The target was the cyanophage baseplate Pam3 plug gp18 domain-containing protein from Serratia: MIQNIPLEKLPNQSLTIRLQDHRYEIELKTISDDLMSISITRDNINLIRGIRCVPQMFFLPKHLEMGLGNFYFLTVNDEYPNCQKFGSDHVLYYSDEV

The starting nanobody, numbered sequentially along its chain, was: DVQLQESGGGLVQAGGSLRLSCAASGSILSKYYVGWWRQAPGKEREFVARIVGGTDIVLADSVKGRFTISIDSAENTLALQMNRLKPEDTAVYYCFAGGRNDYWGQGTQVTVSS

The two are predicted to dock like this:
């Protein structure tokens, strides 16, 4: 199953979402004009903190993902994620297919 | 393994239509994010369209209103309907499926003459 993670068009945001019986906290921050970072917490355990948002790459390494699912951005033309394009051409996804 | 094979490319006059098909092994088109990319000579590969989880569709601005992406469950194929074709649509079109691993087709040539 793949789910769209709804994001606001904001340069900095945090959200909490329940996915497959786990509570995730996701933080997105703008680092520079063309770079954002992501932090992911699962069940109050920090998995990644301040990782560069690169398109079409799963954010959680296998040892942290642990078969529970992963996150990635899809963008147009492999552009780096940009908050002004959230909800349309730049989308964060969750996948439990590992 | 996922195997992807494109078909339906060819030569068409500007304003014409083509329908590309991508045959996939198994029922993976509904499980993976799938789409089309294209590459014109001397240019970087560019995004055309994708469908994620069988339902979430995104098209590049340059093709919105002209191209449609779909999955044909009966034939287990990913399709790209291309209408009102322009010379700048000329490229090799690649079928793509992504997930834990990325799979690319071999590509099919589309040539749009003026």
């Amino acid at each position: 199953m793949i789910q769209n993670i709804p994001l606001e068009k904001l340069p900095n945001q945090s959200l909490t979402i329940r996915l497959q019986d786990h509570r995730y906290e996701i933080e997105l921050k703008t680092i520079s004009d063309d770079l954002m970072s992501i932090s992911i917490t699962r069940d109050n355990i920090n998995l990644i903190r301040g990782i560069r948002c690169v398109p079409q790459m799963f954010f959680l390494p296998k040892h942290l993902e642990m078969g529970l699912g992963n996150f990635y951005f899809l963008t147009v033309n492999d552009e780096y994620p940009n908050c002004q394009k959230f909800g349309s051409d730049h989308v964060l996804y969750y996948s439990d297919e590992v | 393994d996922v195997q992807l094979q494109e078909s339906g490319g060819g030569l068409v006059q500007a304003g014409g239509s083509l329908r590309l098909s991508c045959a996939a092994s198994g029922s993976i088109l509904s499980k993976y994010y799938v789409g089309w990319w294209r590459q014109a000579p001397g240019k970087e590969r560019e995004f055309v369209a994708r469908i994620v989880g069988g339902t979430d569709i995104v098209l590049a601005d340059s093709v919105k209103g002209r191209f449609t992406i779909s999955i044909d469950s009966a034939e287990n194929t990913l399709a790209l309907q291309m209408n009102r074709l322009k010379p700048e649509d000329t490229a090799v079109y690649y079928c793509f499926a992504g997930g834990r691993n990325d799979y690319w087709g071999q590509g099919t040539q589309v040539t749009v003459s003026s």

All structures and binding effects described here, however plausible, were computed rather than measured.

The first design carried G99F in CDR3, where glycine only grazed the target's Phe58. The predicted effect on binding was strongly favorable, and this design became the parent sequence. The new ring lay against target Phe58 and Tyr72, probably covering aromatic surface that glycine could not reach.

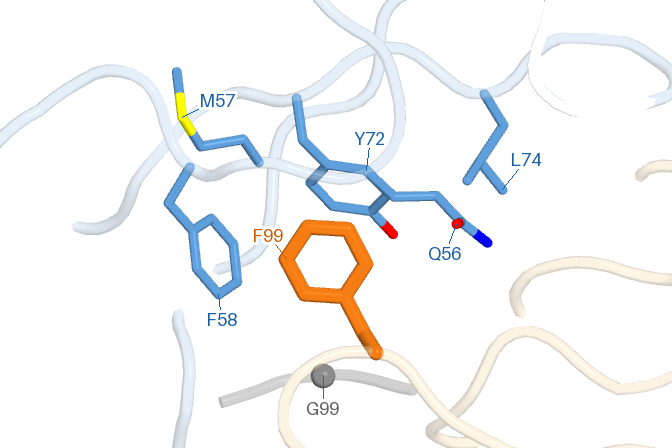
G99F near target Phe58 and Tyr72, with the old side chain gray, the new one orange and the target's residues blue. Only one of the repeated predictions is pictured each time, with dashes for its possible hydrogen bonds; the text counts only contacts that most of the models share.

Next, Y33R was examined in CDR1, where tyrosine rested on target Leu74. Predicted binding was diminished, and the parent sequence was kept. Arginine reached both Tyr72 and Leu74 of the target, but its charge may have suited this largely nonpolar patch poorly.

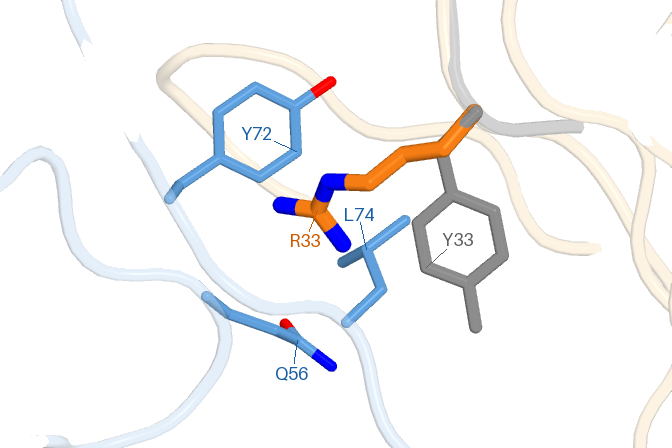
Y33R beside target Gln56, Tyr72 and Leu74.

D102R replaced a CDR3 aspartate that had no steady contact with the target. Relative to the parent sequence it was predicted to be beneficial, and it was carried forward. Arginine formed a hydrogen bond to target Gln56 and a salt bridge with target Asp78, suggesting that both its length and its positive charge were useful.

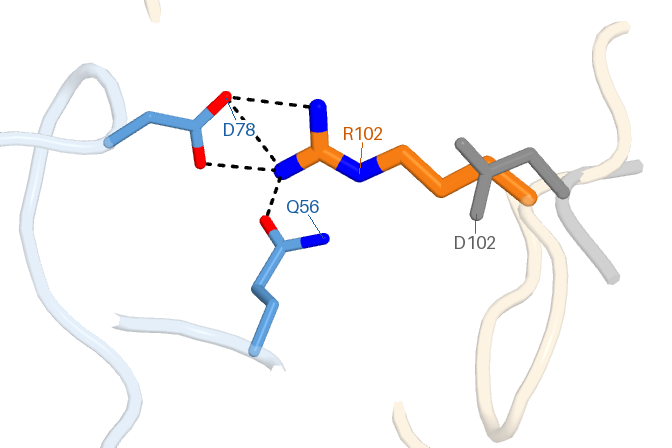
D102R with target Gln56 and Asp78.

V52P altered a CDR2 valine lying against target Ile2 and Tyr93. Its computed effect was strongly unfavorable, and it was discarded. Proline kept the Tyr93 contact but exchanged Ile2 for target Leu74. Its rigid backbone, which cannot donate a hydrogen bond, may also have distorted CDR2.

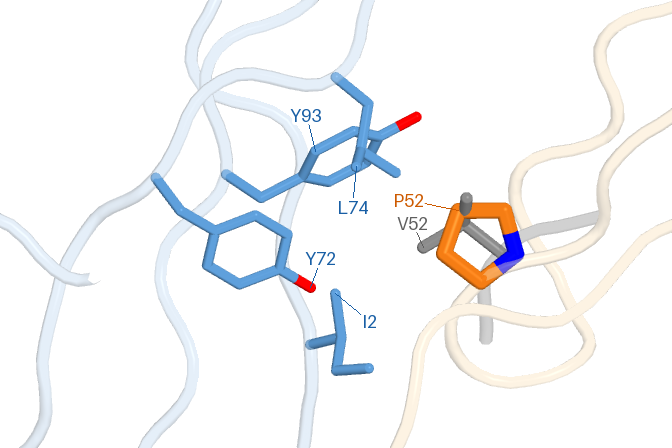
V52P among target Ile2, Tyr72, Leu74 and Tyr93.

K31R in CDR1 was examined with V58F and L59F in CDR2. Lys31 had skimmed target Ile2 and Glu97, while Val58 rested on target Asp89 and Leu59 only brushed it. Modelled binding was greatly diminished, so none was kept. Arg31 formed a salt bridge with Glu97, the binder's new Phe58 met target Ser88, Asp89 and Val91, and Phe59 found no steady partner. These largely added contacts did not explain the decline.

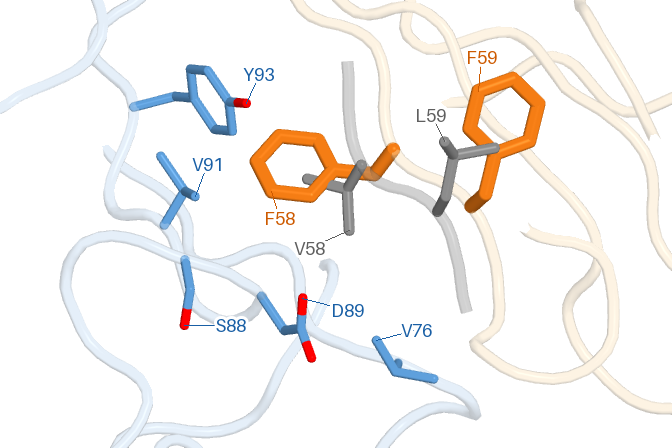
V58F and L59F near target Ser88, Asp89 and Val91.

Y33I removed a tyrosine that by now hydrogen-bonded to target Gln56 and lay against it, Tyr72 and Leu74. The replacement was predicted to be roughly neutral, and the parent sequence stood. Isoleucine retained only Leu74, but the binder's Phe99 picked up target Gln56 and Met57, which may have compensated.

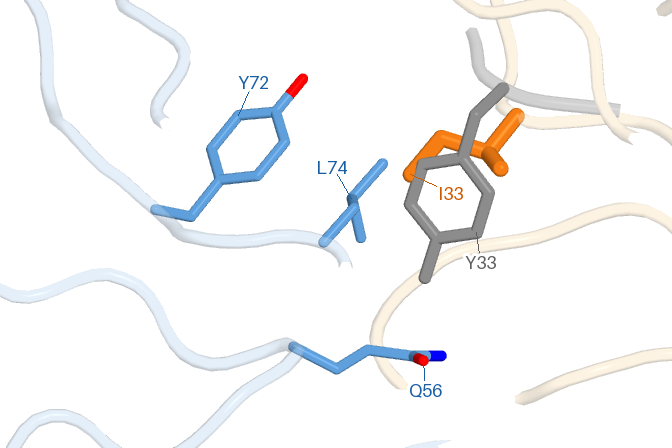
Y33I facing target Gln56, Tyr72 and Leu74.

Another design combined R50Y, D56G and L59I in CDR2. Arg50 had touched target Leu74 and hydrogen-bonded to the backbone of target Thr75 and Asp89. Asp56 had hydrogen-bonded to target Asn4 and Tyr93, and Leu59 had grazed Asp89. The predicted effect was strongly unfavorable, and the set was dropped. Tyr50 lay against Leu74 and hydrogen-bonded to Tyr93, but Gly56 and Ile59 held no steady contact. Losing the original polar network was a plausible cause, though no single replacement could be blamed.

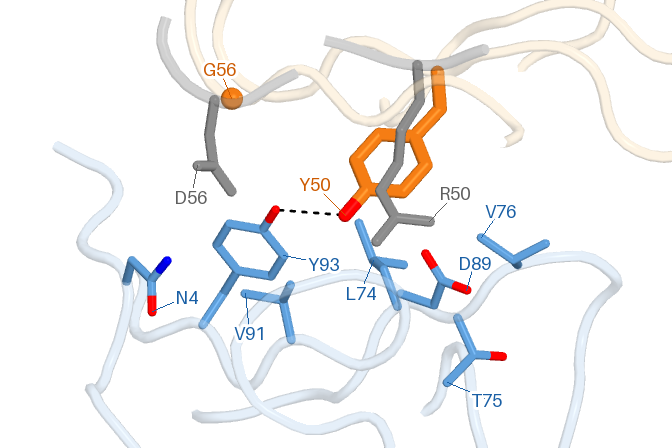
R50Y and D56G near target Asn4, Leu74, Thr75, Asp89 and Tyr93.

R50Y was then examined with V52S and G53Y. Besides the backbone bonds of Arg50, this put in play the contacts of Val52 with target Ile2 and Tyr93 and the faint touch of Gly53 on Ile2. Computed binding was greatly diminished, and the parent sequence remained. The binder could not be placed reliably on the target, so no contacts were available to explain the result.

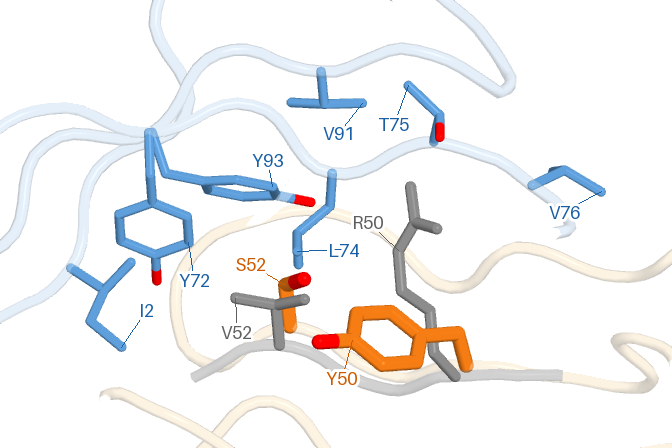
R50Y and V52S, laid onto the earlier design's pose, near target Ile2, Leu74, Thr75 and Tyr93.

Y33F, L59M and F99L together touched all three CDRs. On the target, Tyr33 had contacted Gln56, Tyr72 and Leu74, Leu59 had brushed Asp89, and Phe99 had lain against Phe58, Glu97 and Val98. The combination was predicted to be beneficial and became the parent sequence. Phe33 kept the ring's contacts without its hydrogen bond, and Met59 stayed peripheral. Leu99 rested on target Phe58 and hydrogen-bonded through its backbone to Gln56, while the binder's Arg100 gained a salt bridge with target Glu65. CDR3 may have settled more comfortably, but the credit could not be divided.

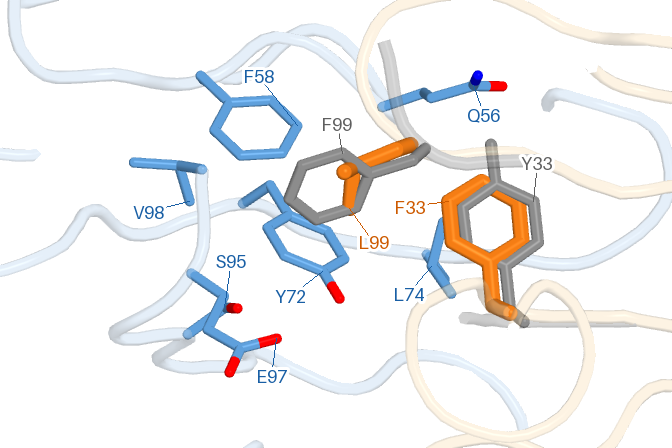
Y33F and F99L with target Gln56, Phe58, Tyr72 and Leu74.

G53M, L99Q and R100I changed the glycine near target Ile2 and the CDR3 residues resting on target Phe58, including the partner of Glu65. The modelled effect was strongly unfavorable, and they were set aside. Met53 reached Ile2 and Phe58, and Gln99 made a backbone hydrogen bond with Phe58, but Ile100 hardly met the target. Loss of the Glu65 salt bridge, and of the hydrogen bond from the binder's Arg102 to target Gln56, may have contributed.

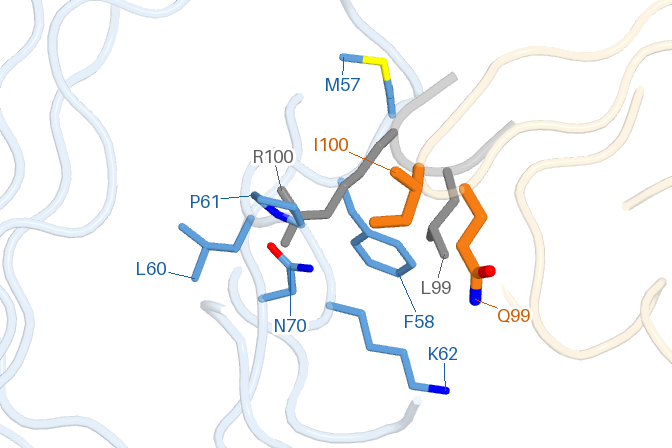
R100I and L99Q near target Met57 and Phe58, with the old binder laid onto the new pose.

G98K was examined in CDR3, where glycine lightly touched target Gln56. Predicted binding was greatly diminished, and glycine stayed. Lysine lay along Gln56 and hydrogen-bonded to its backbone, while the binder's Arg102 no longer rested against that residue. The longer side chain perhaps crowded its neighbors, or the loop needed glycine's flexibility.

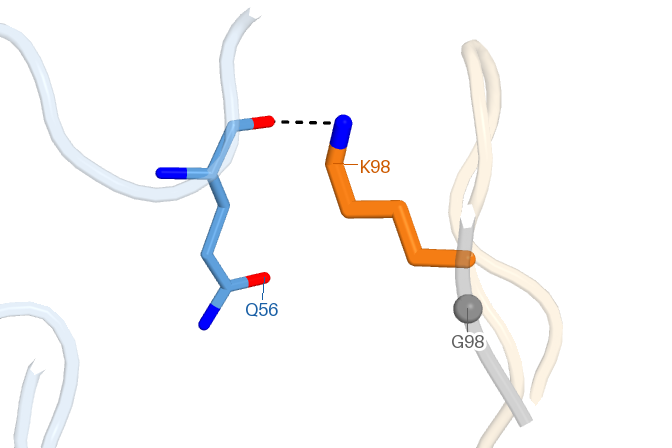
G98K beside target Gln56.

D56N, M59N and R100Y replaced the aspartate bonded to target Asn4 and Tyr93, the methionine near target Asp89, and the arginine paired with target Glu65. Relative to the parent sequence they were expected to be highly detrimental, and were not adopted. Asn56 held only Tyr93, Asn59 had no steady contact, and Tyr100 lay against target Phe58 and Val98. The added packing apparently did not repay the lost polar bonds.

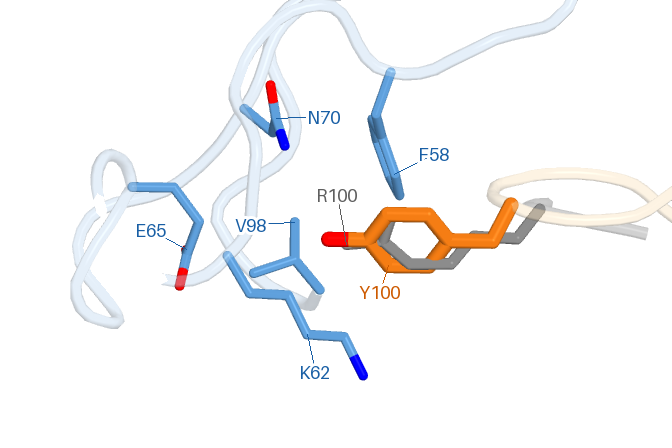
R100Y near target Phe58, Glu65 and Val98.

F33W, D56W and R100I altered the ring on target Gln56, Tyr72 and Leu74, along with the same aspartate and arginine. The computed effect was strongly unfavorable, leaving the parent sequence in place. Trp33 kept the ring's partners, Trp56 touched target Asn4 and Tyr93 without hydrogen bonding, and Ile100 met only target Phe58. Again the missing polar bonds were a possible cause.

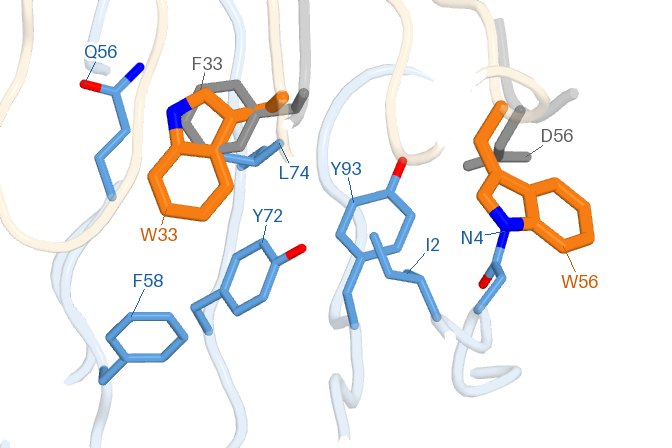
F33W and D56W near target Asn4, Gln56, Tyr72, Leu74 and Tyr93.

V58M, L99V and R102K were examined together. On the target, Val58 had touched Asp89, Leu99 had engaged Gln56 and Phe58, and Arg102 had linked Gln56 and Asp78. Modelled binding was greatly diminished, and all were rejected. Met58 reached target Leu74, Thr75, Val91 and Tyr93, Val99 kept only Phe58, and Lys102 merely grazed Gln56. The binder's framework Trp37 and Phe47 also lost interactions with target Asn77, suggesting a wider shift in fit.

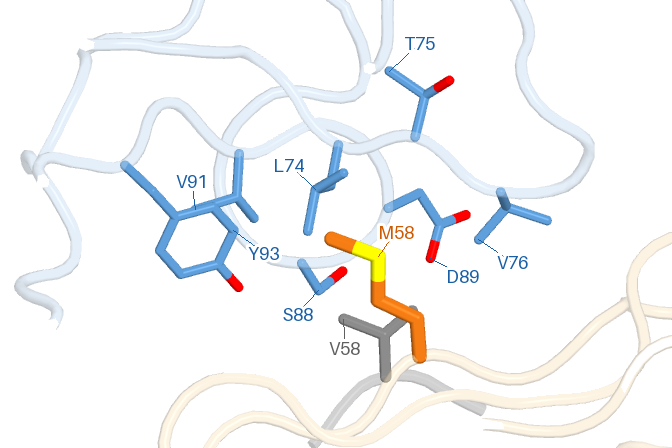
V58M among target Leu74, Thr75, Asp89, Val91 and Tyr93.

V58I added one carbon to the valine resting on target Asp89. It was predicted to be highly detrimental, and valine was retained. Isoleucine only skimmed the target loop, and distant contacts vanished, including the salt bridge from Arg100 to target Glu65. Even slight extra bulk here may have displaced the binder.

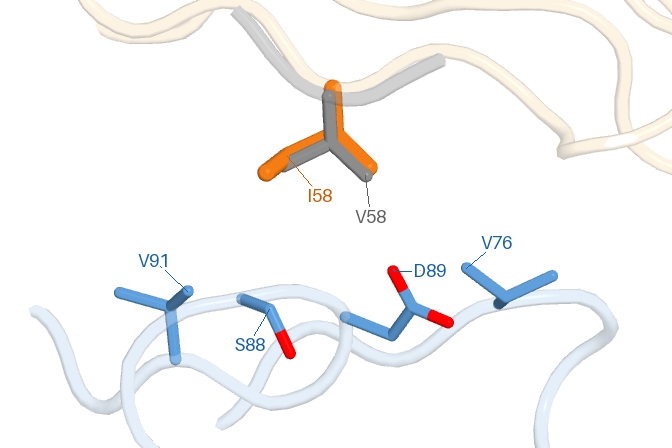
V58I near target Val76, Ser88, Asp89 and Val91.

L99H replaced the leucine engaging target Gln56 and Phe58. The predicted effect was about neutral, so the parent sequence was unchanged. Histidine lay against target Phe58 and Val98 and hydrogen-bonded to the backbone of target Glu97, apparently an even trade for the bond to Gln56.

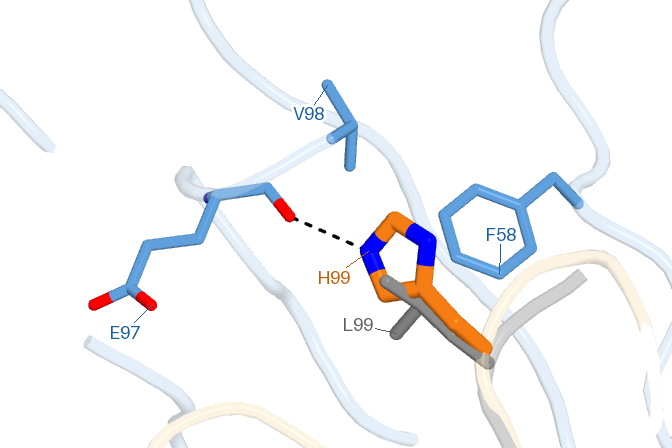
L99H with target Phe58, Glu97 and Val98.

F33L was examined at the ring spanning target Gln56, Tyr72 and Leu74. Computed binding was diminished, and phenylalanine was kept. Leucine reached only Leu74, and the binder's Arg100 lost its salt bridge to target Glu65. Reduced coverage may have mattered, although isoleucine had been tolerated here in an earlier parent sequence with Phe99.

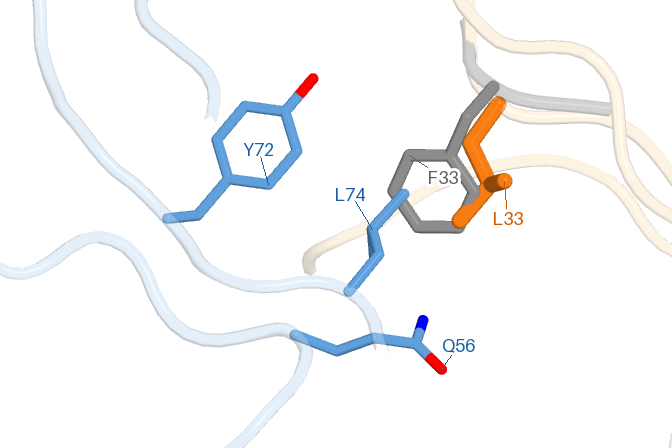
F33L facing target Gln56, Tyr72 and Leu74.

The best design overall carried Y33F, L59M, G99L and D102R. It had a confidently modelled interface and was predicted to bind far better than the starting nanobody: DVQLQESGGGLVQAGGSLRLSCAASGSILSKYFVGWWRQAPGKEREFVARIVGGTDIVMADSVKGRFTISIDSAENTLALQMNRLKPEDTAVYYCFAGLRNRYWGQGTQVTVSS

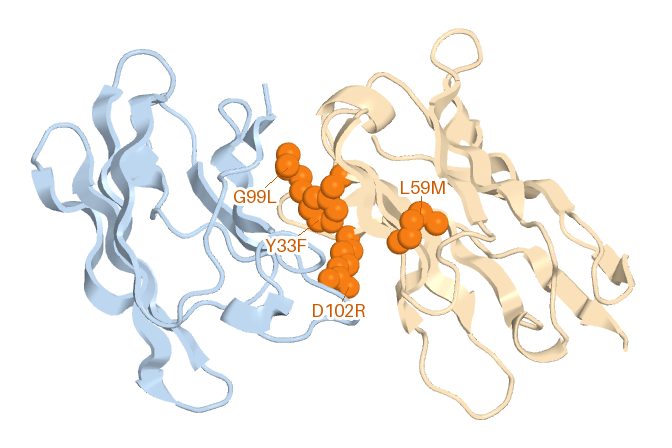
The final complex, with the target pale blue, the binder pale orange and side chains that differ from the start as orange spheres.

The predictions favored a nonpolar core flanked by specific polar bonds. At binder position 33 they favored an uncharged ring over target Tyr72 and Leu74. Position 99 needed a side chain able to cover target Phe58, with phenylalanine, leucine and histidine all serving. Valine suited positions 52 and 58, and framework Trp37 and Phe47, never varied, rested on target Asn77.

Around this core, the predictions favored Arg102 reaching target Gln56 and Asp78. They also supported keeping Arg50 for the target backbone, Asp56 for target Asn4 and Tyr93, and Arg100 for target Glu65, although these were replaced only in combinations. They argued against arginine at 33, proline at 52, larger side chains at 58 and lysine at 98, even where such replacements made new contacts.